# A nanobody against a DUF4375 protein, mutation by mutation

The starting design is a nanobody that rests against the helices and neighboring loops of a DUF4375 domain-containing protein from Planctomycetia. All structures and binding changes here are computed from predicted interfaces, not measured.

Target sequence: MAYWDGSPAGNDYAFVHVGVYVSRIQQQMFEDIENVIEKSYPEQSVIASLQCIRLLASEFSQGVSGSFRKKQFQQAKDKFYEWYEKVHTKIPSKYREDVLKSAEVEFERFEQDVLKINKGE

Starting nanobody: QVQLQESGGGLVQAGGSLRLSCAASGYSITDLTMAWYRQAPGKEREFVAAIATELFIRYADSVKGRFTISRDNAKNTVYLQMNSLKPEDTAVYYCAAAVLLRGRIRTYWGQGTQVTVSS

Modelled complex:
């Protein structure tokens, strides 16, 4: 066990655990979106999952690799729109527009907070 | 059991660049936290950089903005790009892998590679 500083993720033990949490959220997000697309379910967890990942990364990470920046974010975004196009008429009409708007707000925030900012400022 | 082999160390002038590599075997690095540490003569080993996922990266303050940790999952290799090198960066650089096994963390170490920065 090694401390790097006194912050909550400033030691190798804590840093490993937070990394595992992010990895699990990411895995579950992609499994869920594949399942809800396949079964044409009008509910999904992708946007909430991206929000969780963004909040953890913004708080505890000082960088994001270029590979994740383009590949996995774009994959999640593409899968959300695939799902929406397939099943949007099954979303209650009074919430349908808000589901899309809130997703687009999260995509923008994720891009700004995780993908475009070097955390070493 | 994880085995780590560093490479890419050498002699470089101040202001120069080097790229260190650490090839891992025995586990996929996607399941590991990978880190670089360094030890200068007469000093304690100190943290340099760590990467847990493609999202989770951390640097020591002394190297922020100059060093970049990255990994290539297909090659099972982690890198340390070192730019704007200073004589104070002279040290043996060690690759480390931390793995969570049954609720415990086990750390594996490479043999180290010498980096020497001359004025």
């Amino acid at each position: 066990m090694a401390y790097w500083d006194g912050s909550p993720a400033g030691n190798d033990y804590a840093f490993v655990h937070v990394g595992v949490y992010v990895s699990r959220i990411q895995q579950q997000m992609f499994e869920d979106i594949e399942n809800v697309i396949e079964k044409s379910y009008p509910e999904q967890s992708v946007i909430a999952s991206l929000q969780c990942i963004r909040l953890l990364a913004s708080e505890f990470s000082q960088g994001v690799s270029g590979s994740f920046r383009k590949k996995q974010f774009q994959q999640a975004k593409d899968k959300f729109y695939e799902w929406y196009e397939k099943v949007h008429t099954k979303i209650p009409s009074k919430y349908r527009e808000d589901v899309l708007k809130s997703a687009e707000v999260e995509f923008e925030r994720f891009e700004q907070d995780v993908l475009k900012i070097n955390k070493g400022e | 059991q994880v085995q780590l082999q560093e490479s890419g160390g050498g002699l470089v002038q101040a202001g120069g660049s080097l790229r260190l590599s650490c090839a891992a075997s025995g586990y996929s690095i996607t399941d590991l936290t990978m880190a670089w540490y360094r030890q200068a003569p007469g000093k304690e080993r100190e943290f340099v950089a760590a990467i847990a996922t493609e999202l989770f990266i951390r640097y020591a303050d002394s190297v922020k903005g100059r060093f970049t940790i990255s990994r290539d999952n297909a090659k099972n290799t982690v890198y340390l790009q070192m730019n704007s090198l200073k004589p104070e960066d002279t040290a043996v650089y060690y690759c480390a892998a931390a793995v969570l096994l049954r609720g415990r963390i086990r750390t594996y170490w490479g043999q180290g590679t010498q980096v020497t920065v001359s004025s």

Numbering runs sequentially along each chain, with no antibody scheme. The nanobody's CDR2 loop supplies most of the interface. Its L55 and F56 sit in a hydrophobic patch around target V22, its backbone hydrogen-bonds to target S61, Q62 and S65, and its R58 forms a salt bridge with target D5. Framework residues Y37 and F47 meet target W4, while T33 in CDR1 and L100 and I105 in CDR3 gather around target V16.

Each mutant is built from and compared with the working design, the highest-ranked sequence up to that point.

## CDR2 and the rim of the interface

The first mutant pairs I51D with L55P. I51 only grazes target F15, whereas L55 lies against target V22, I53, V64 and F68 and hydrogen-bonds through its backbone to target S61. The pair ranks lower, and no reliable bound structure emerges. Proline could distort the loop and aspartate could put a charge in oily surroundings, but their effects cannot be separated.

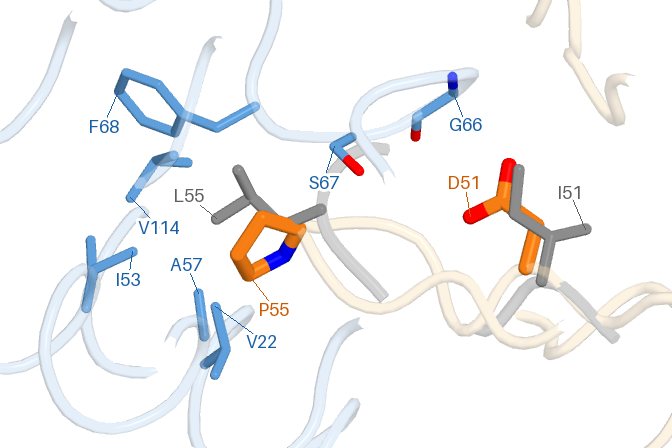
L55P and I51D near target V22, I53 and F68, with old side chains in gray, new ones in orange and target residues in blue. Dashes in these pictures mark polar contacts in a single prediction; the description keeps to bonds found in a majority of the models.

A52F enlarges an alanine that touches target F15. The ranking is about the same, so alanine stays. The ring reaches target F15, V16, G19 and V20, but binder T33, T53 and F56 lose their respective contacts with target V16, G19 and L56. The gains and losses may simply cancel.

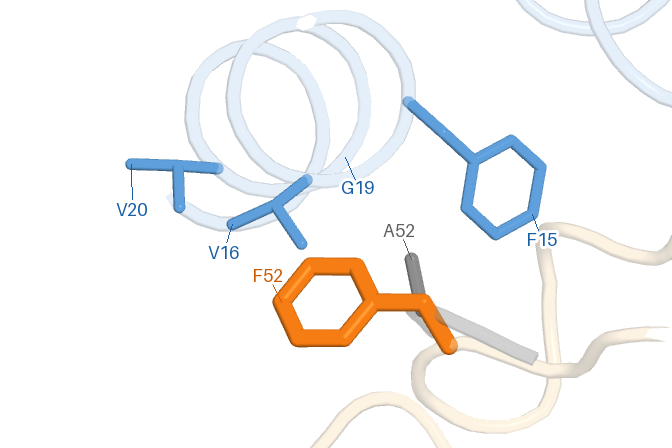
A52F with target F15, V16, G19 and V20.

At the rim, T107P changes a CDR3 threonine that just brushes target D12. Predicted binding is essentially unchanged, and the mutation is not kept. Proline makes no lasting contact with the target, and although some CDR2 contacts shift, this position seems to contribute little.

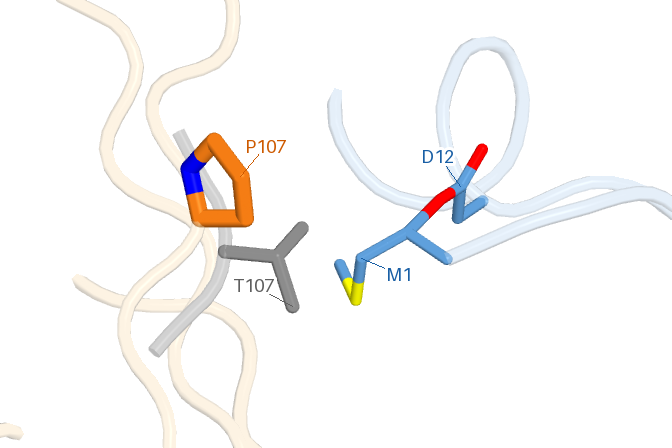
T107P with target M1 and D12.

R58S shortens an arginine that lies along target W4, F15 and Q62, pairs with target D5 and hydrogen-bonds to target S7. This mutant is expected to be a weaker binder. Its placement is uncertain, but serine presumably lacks the reach and charge to replace those interactions.

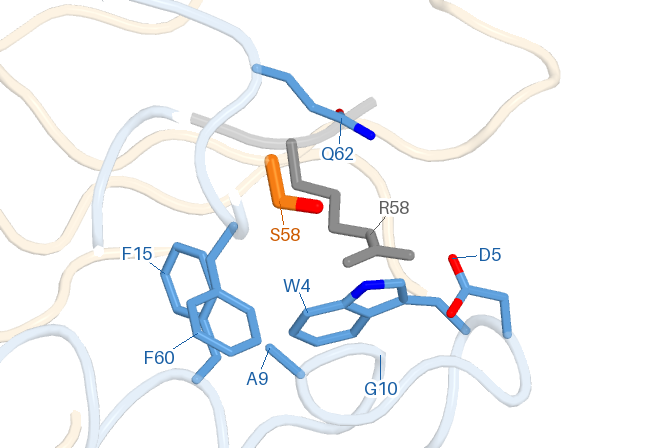
R58S with target W4, D5, F15 and Q62.

L55I moves the branch point of the side chain facing target V22, I53, V64 and F68. It ranks higher and becomes the working design. Isoleucine retains those partners and the backbone bond to target S61, and adds target Q26 and V114. Nearby, binder T53 shifts toward target V22 and S23, while binder F56 gives up some packing. Since leucine and isoleucine are the same size, shape is the likely advantage.

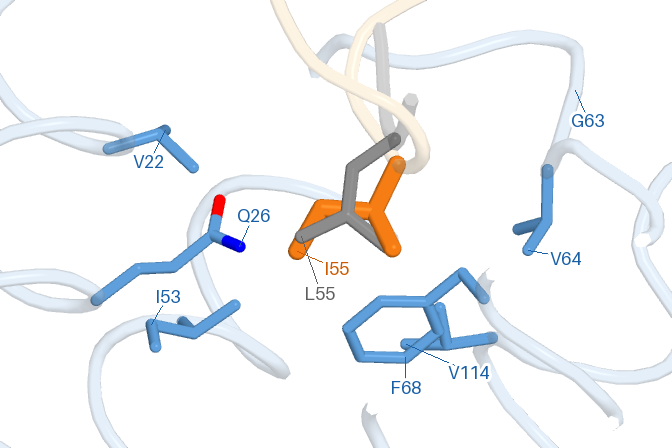
L55I with target V22, Q26, I53, V64, F68 and V114.

A52L puts a branched side chain in place of the alanine beside target F15. The mutant ranks far lower, with no dependable binding geometry. Bulk alone is a poor explanation, because phenylalanine was tolerated. A flat ring may fit where leucine cannot, or L55I may have changed the room available.

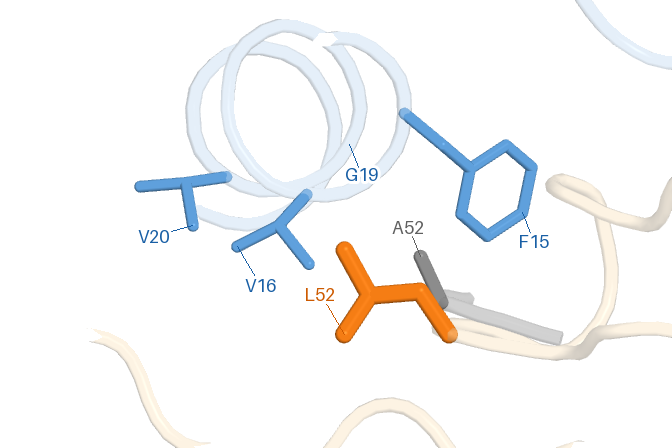
A52L with target F15, V16, G19 and V20.

## CDR3 along the target helix

I105D places a carboxylate where isoleucine rests on target Y13 and V16. Much weaker binding is expected, and the complex cannot be modelled with confidence. The probable cost is trading a hydrophobic contact for a charge that prefers to stay in water.

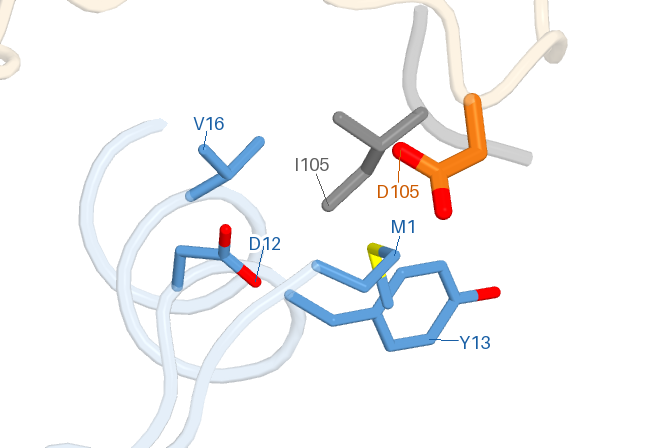
I105D with target D12, Y13 and V16.

L100H replaces a leucine that, in the working design, leans on target H17. It ranks far lower. Yet the histidine touches target V16 and H17 and hydrogen-bonds to the latter, so the contacts do not explain the drop. One possibility is that the new bond fails to repay the cost of pulling a polar ring out of water.

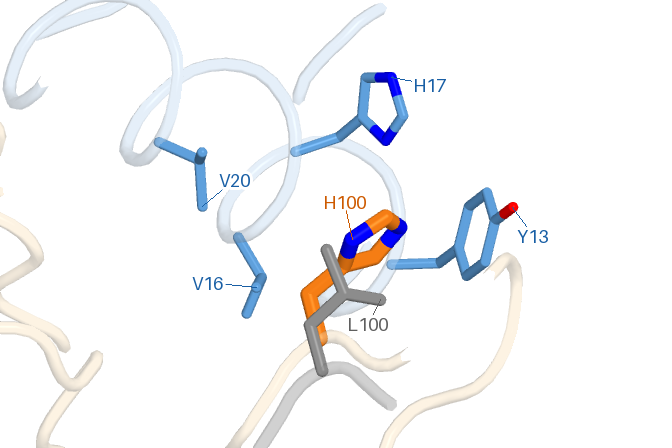
L100H with target Y13, V16, H17 and V20.

## Around target W4 and F15

R58L removes the charge from a residue that now contacts target W4, A9, F15 and Q62, with polar links to target D5, S7 and the F60 backbone. The result is expected to be a much weaker binder. Leucine still touches target W4, F15 and Q62, but the salt bridge and hydrogen bonds are gone, suggesting that hydrophobic contact alone is not enough here.

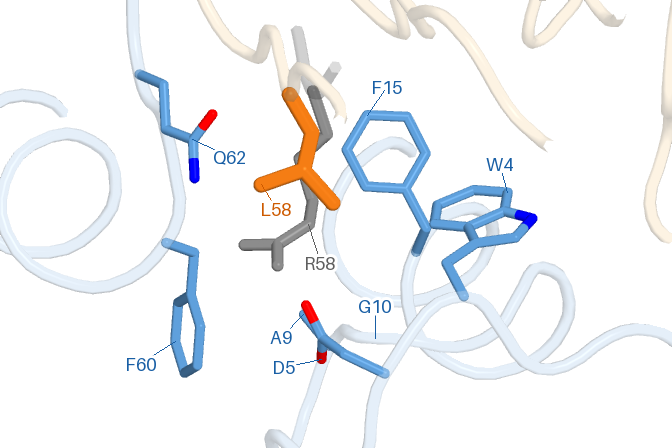
R58L with target W4, D5, F15, F60 and Q62.

A50V and A52V together enlarge the alanines over target F15, of which A50 also meets target W4. The double mutant ranks lower. V52 gains target G19, but V50 loses target W4, as does the hydrogen bond from binder Y37. The valines may wedge this close-fitting surface apart, though either could be responsible.

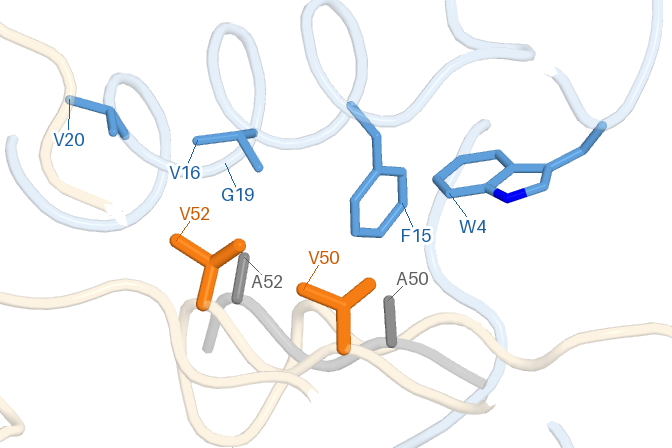
A52V and A50V with target W4, F15 and G19.

T33M comes paired with I57T. T33 sits against target F15 and V16, while I57 covers target G63 and V64 and bonds through its backbone to target S61 and Q62. This combination falls far lower in the ranking. Methionine adds target W4 and D12, and threonine preserves the backbone bonds but loses the packing against G63 and V64. That loss, crowding by methionine, or both could account for the result.

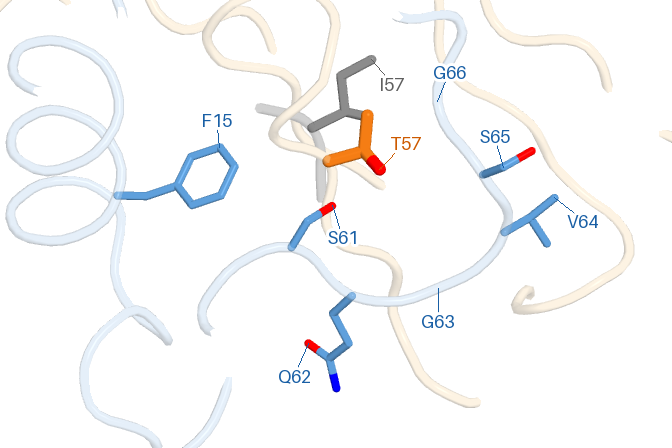
I57T with target S61, Q62, G63 and V64.

## CDR2 between helix and loop

I55M offers a longer, flexible side chain where isoleucine contacts target V22, Q26, I53, V64, F68 and V114. It is expected to bind more weakly. Of those partners, methionine keeps only I53 and V114, although the backbone bond to target S61 survives. A slender chain apparently fills this patch less well than a branched one.

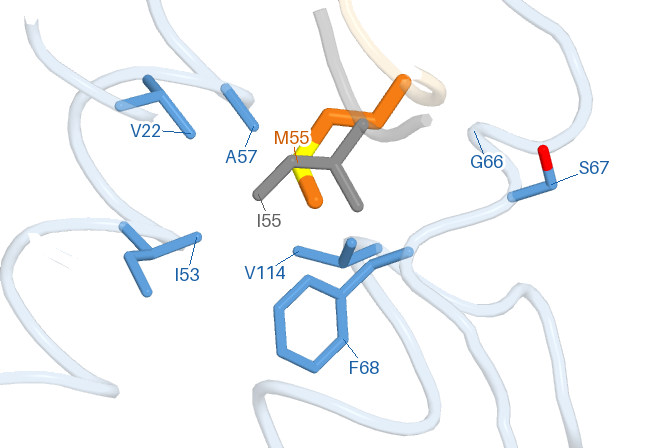
I55M with target V22, I53, F68 and V114.

T53V swaps a hydroxyl for a methyl on a residue that touches target V22 and S23 and hydrogen-bonds to target Q26. The mutant ranks lower. Valine keeps the packing and adds target G19, but cannot make the hydrogen bond. With the shapes so similar, the missing hydroxyl is the likeliest cause.

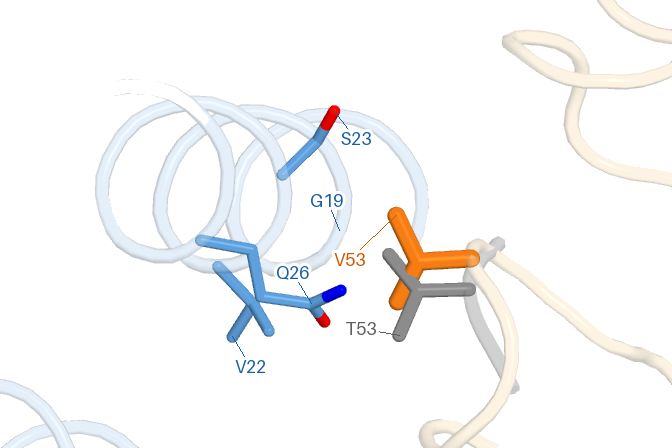
T53V with target G19, V22, S23 and Q26.

E54I changes a glutamate that lies against target S65 and F68 and shares a backbone hydrogen bond with that serine. The ranking drops far lower, and there is no trustworthy structure to inspect. Isoleucine may suit this polar edge poorly, or its branching may disturb the backbone pairing.

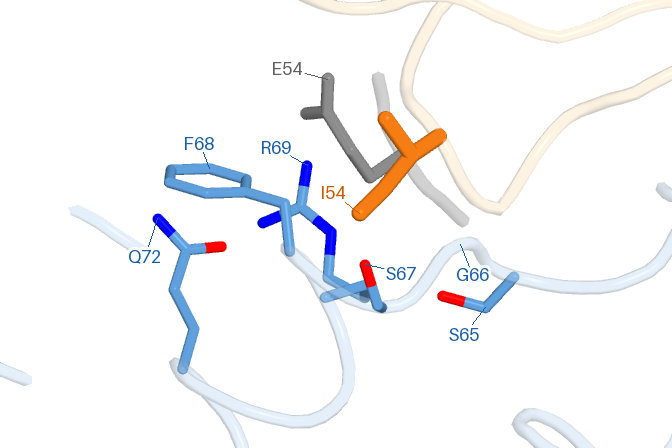
E54I with target S65, S67, F68 and R69.

R58E reverses the charge of the arginine that spans target W4 and F15 and pairs with target D5. A much weaker binder is expected. No clear bound arrangement is predicted, but repulsion from D5 is plausible. Serine, leucine and glutamate all fall short here, which points to arginine's combination of length, positive charge and hydrogen bonding.

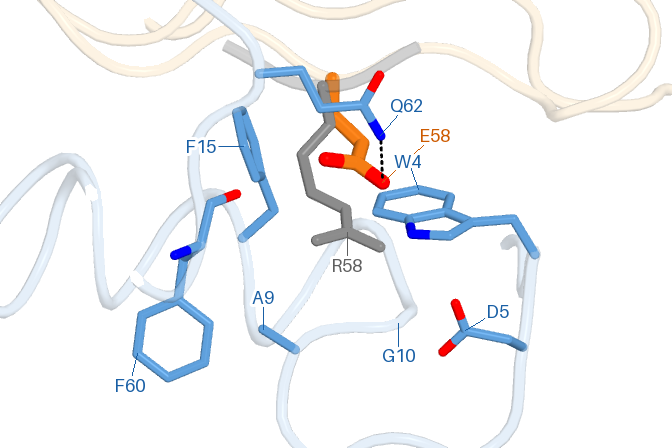
R58E with target W4, D5, F15 and Q62.

Y59F removes the hydroxyl from a tyrosine that touches target Q62 and bonds to it through the backbone. This mutant ranks higher, so Y59F joins L55I in the working design. The backbone bond remains, the packing against Q62 disappears, and nothing new forms. The contacts offer no explanation for the gain.

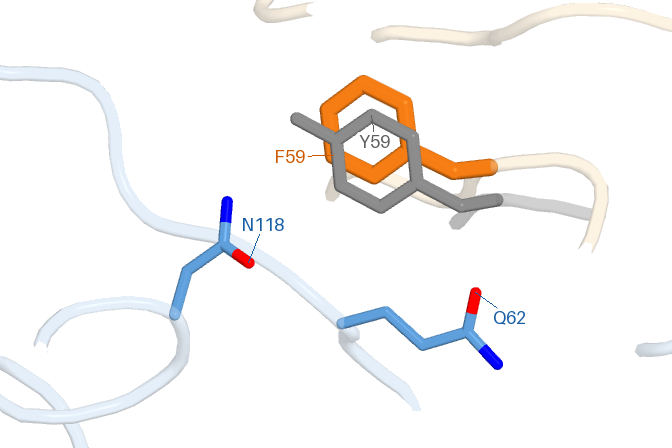
Y59F with target Q62 and N118.

## The hydrophobic patch and the flanking CDRs

I55H and L100S make two hydrophobic positions polar. I55 occupies the patch around target V64, F68 and V114, and L100 now touches target H17 and V20. Together they rank far lower, leaving the binding geometry unresolved. Lost hydrophobic contact at either site is a reasonable guess.

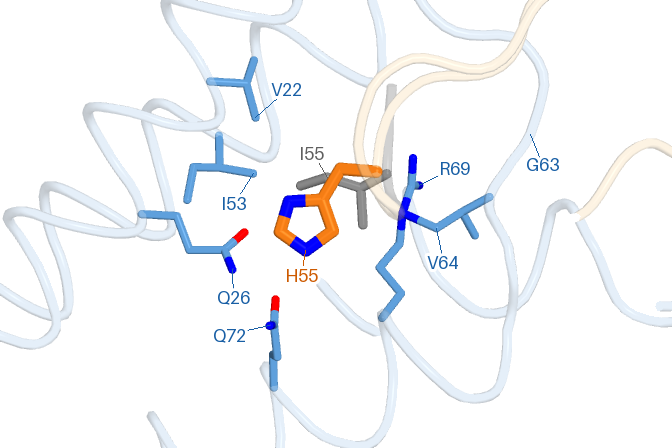
I55H with target V22, Q26, I53 and V64.

L32A trims a CDR1 leucine that has no persistent contact with the target. It is expected to be a weaker binder. Alanine makes no contact either, and a new hydrogen bond from binder E54 to target S65 hardly explains a loss. The leucine may help support the nanobody's own loops.

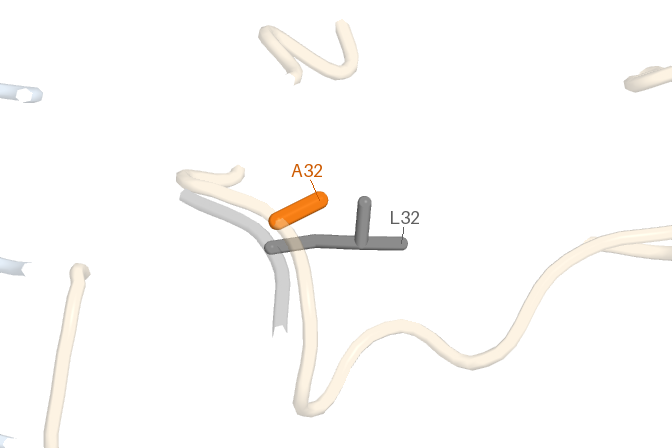
L32A, with no target residue close enough to be drawn.

Another mutant combines L32A with I55F, trimming the same noncontacting leucine while replacing the isoleucine against target V22, Q26, I53, V64, F68 and V114. The pair is expected to be a stronger binder, and both mutations are kept. The ring gives up target V22 and I53 but reaches target F110 and L115.

The interface also resettles. The binder's A32 backbone bonds to target S23, its T33 bonds to the backbone of target V16 and V20, and its Y37 switches from target W4 to D12. Because L32A alone ranks lower, I55F probably drives the gain, though whether it needs the smaller residue at 32 is untested.

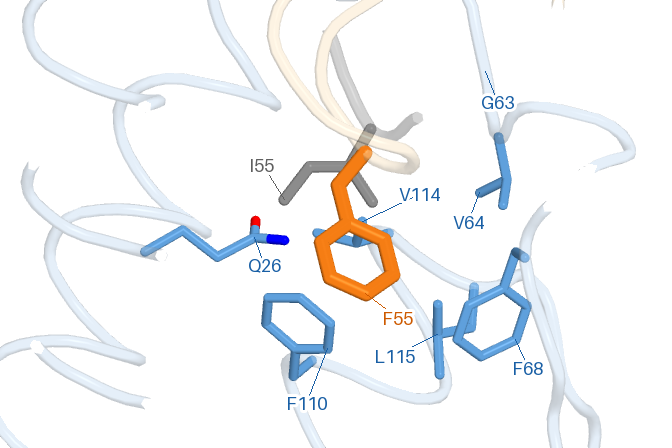
I55F with target Q26, V64, F68, F110, V114 and L115.

## What this target wants from a binder

The best design overall carries L32A, L55F and Y59F relative to the start. It ranks far higher than the starting nanobody, and its interface is predicted with confidence.

Final nanobody: QVQLQESGGGLVQAGGSLRLSCAASGYSITDATMAWYRQAPGKEREFVAAIATEFFIRFADSVKGRFTISRDNAKNTVYLQMNSLKPEDTAVYYCAAAVLLRGRIRTYWGQGTQVTVSS

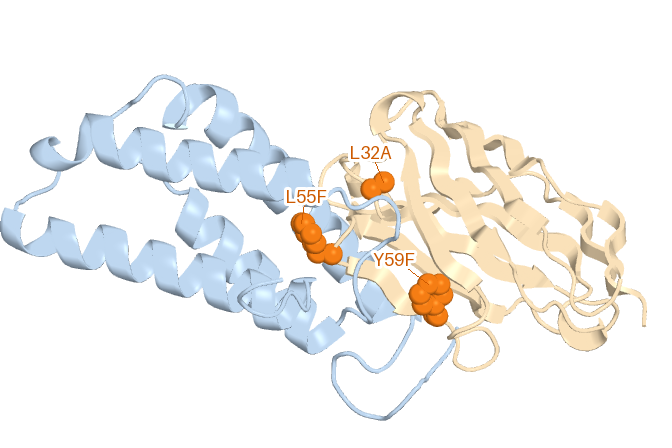
The whole final complex, with the target in pale blue, the binder in pale orange and side chains that differ from the start as orange spheres.

The predictions favor an interface carried by CDR2. Position 55 prefers a hydrophobic side chain of suitable shape: isoleucine outranks leucine and methionine, and phenylalanine, alongside A32, does best, reaching target F110 and L115. Binder F56, never varied, covers the adjoining surface around target F15, V22 and F60. Backbone hydrogen bonds from binder positions 54, 55, 57 and 59 hold the target loop between S61 and S65.

Around that core, the predictions favor keeping the binder's T53 for its hydroxyl, E54 at the loop edge, and hydrophobic residues at 100, 105 and probably 57. Arginine is preferred at 58. That preference and the one for L100 come from earlier backgrounds, since the final model shows neither the salt bridge to target D5 nor a steady L100 contact.

The changes to avoid, by these predictions, are negative charge at binder positions 58 and 105, polar replacements at 100, and nonpolar swaps like T53V and E54I. Alanine remains the safe choice at 50 and 52, where mutants with branched side chains rank lower. Proline and histidine at 55 are also suspect, though each appears only alongside another mutation.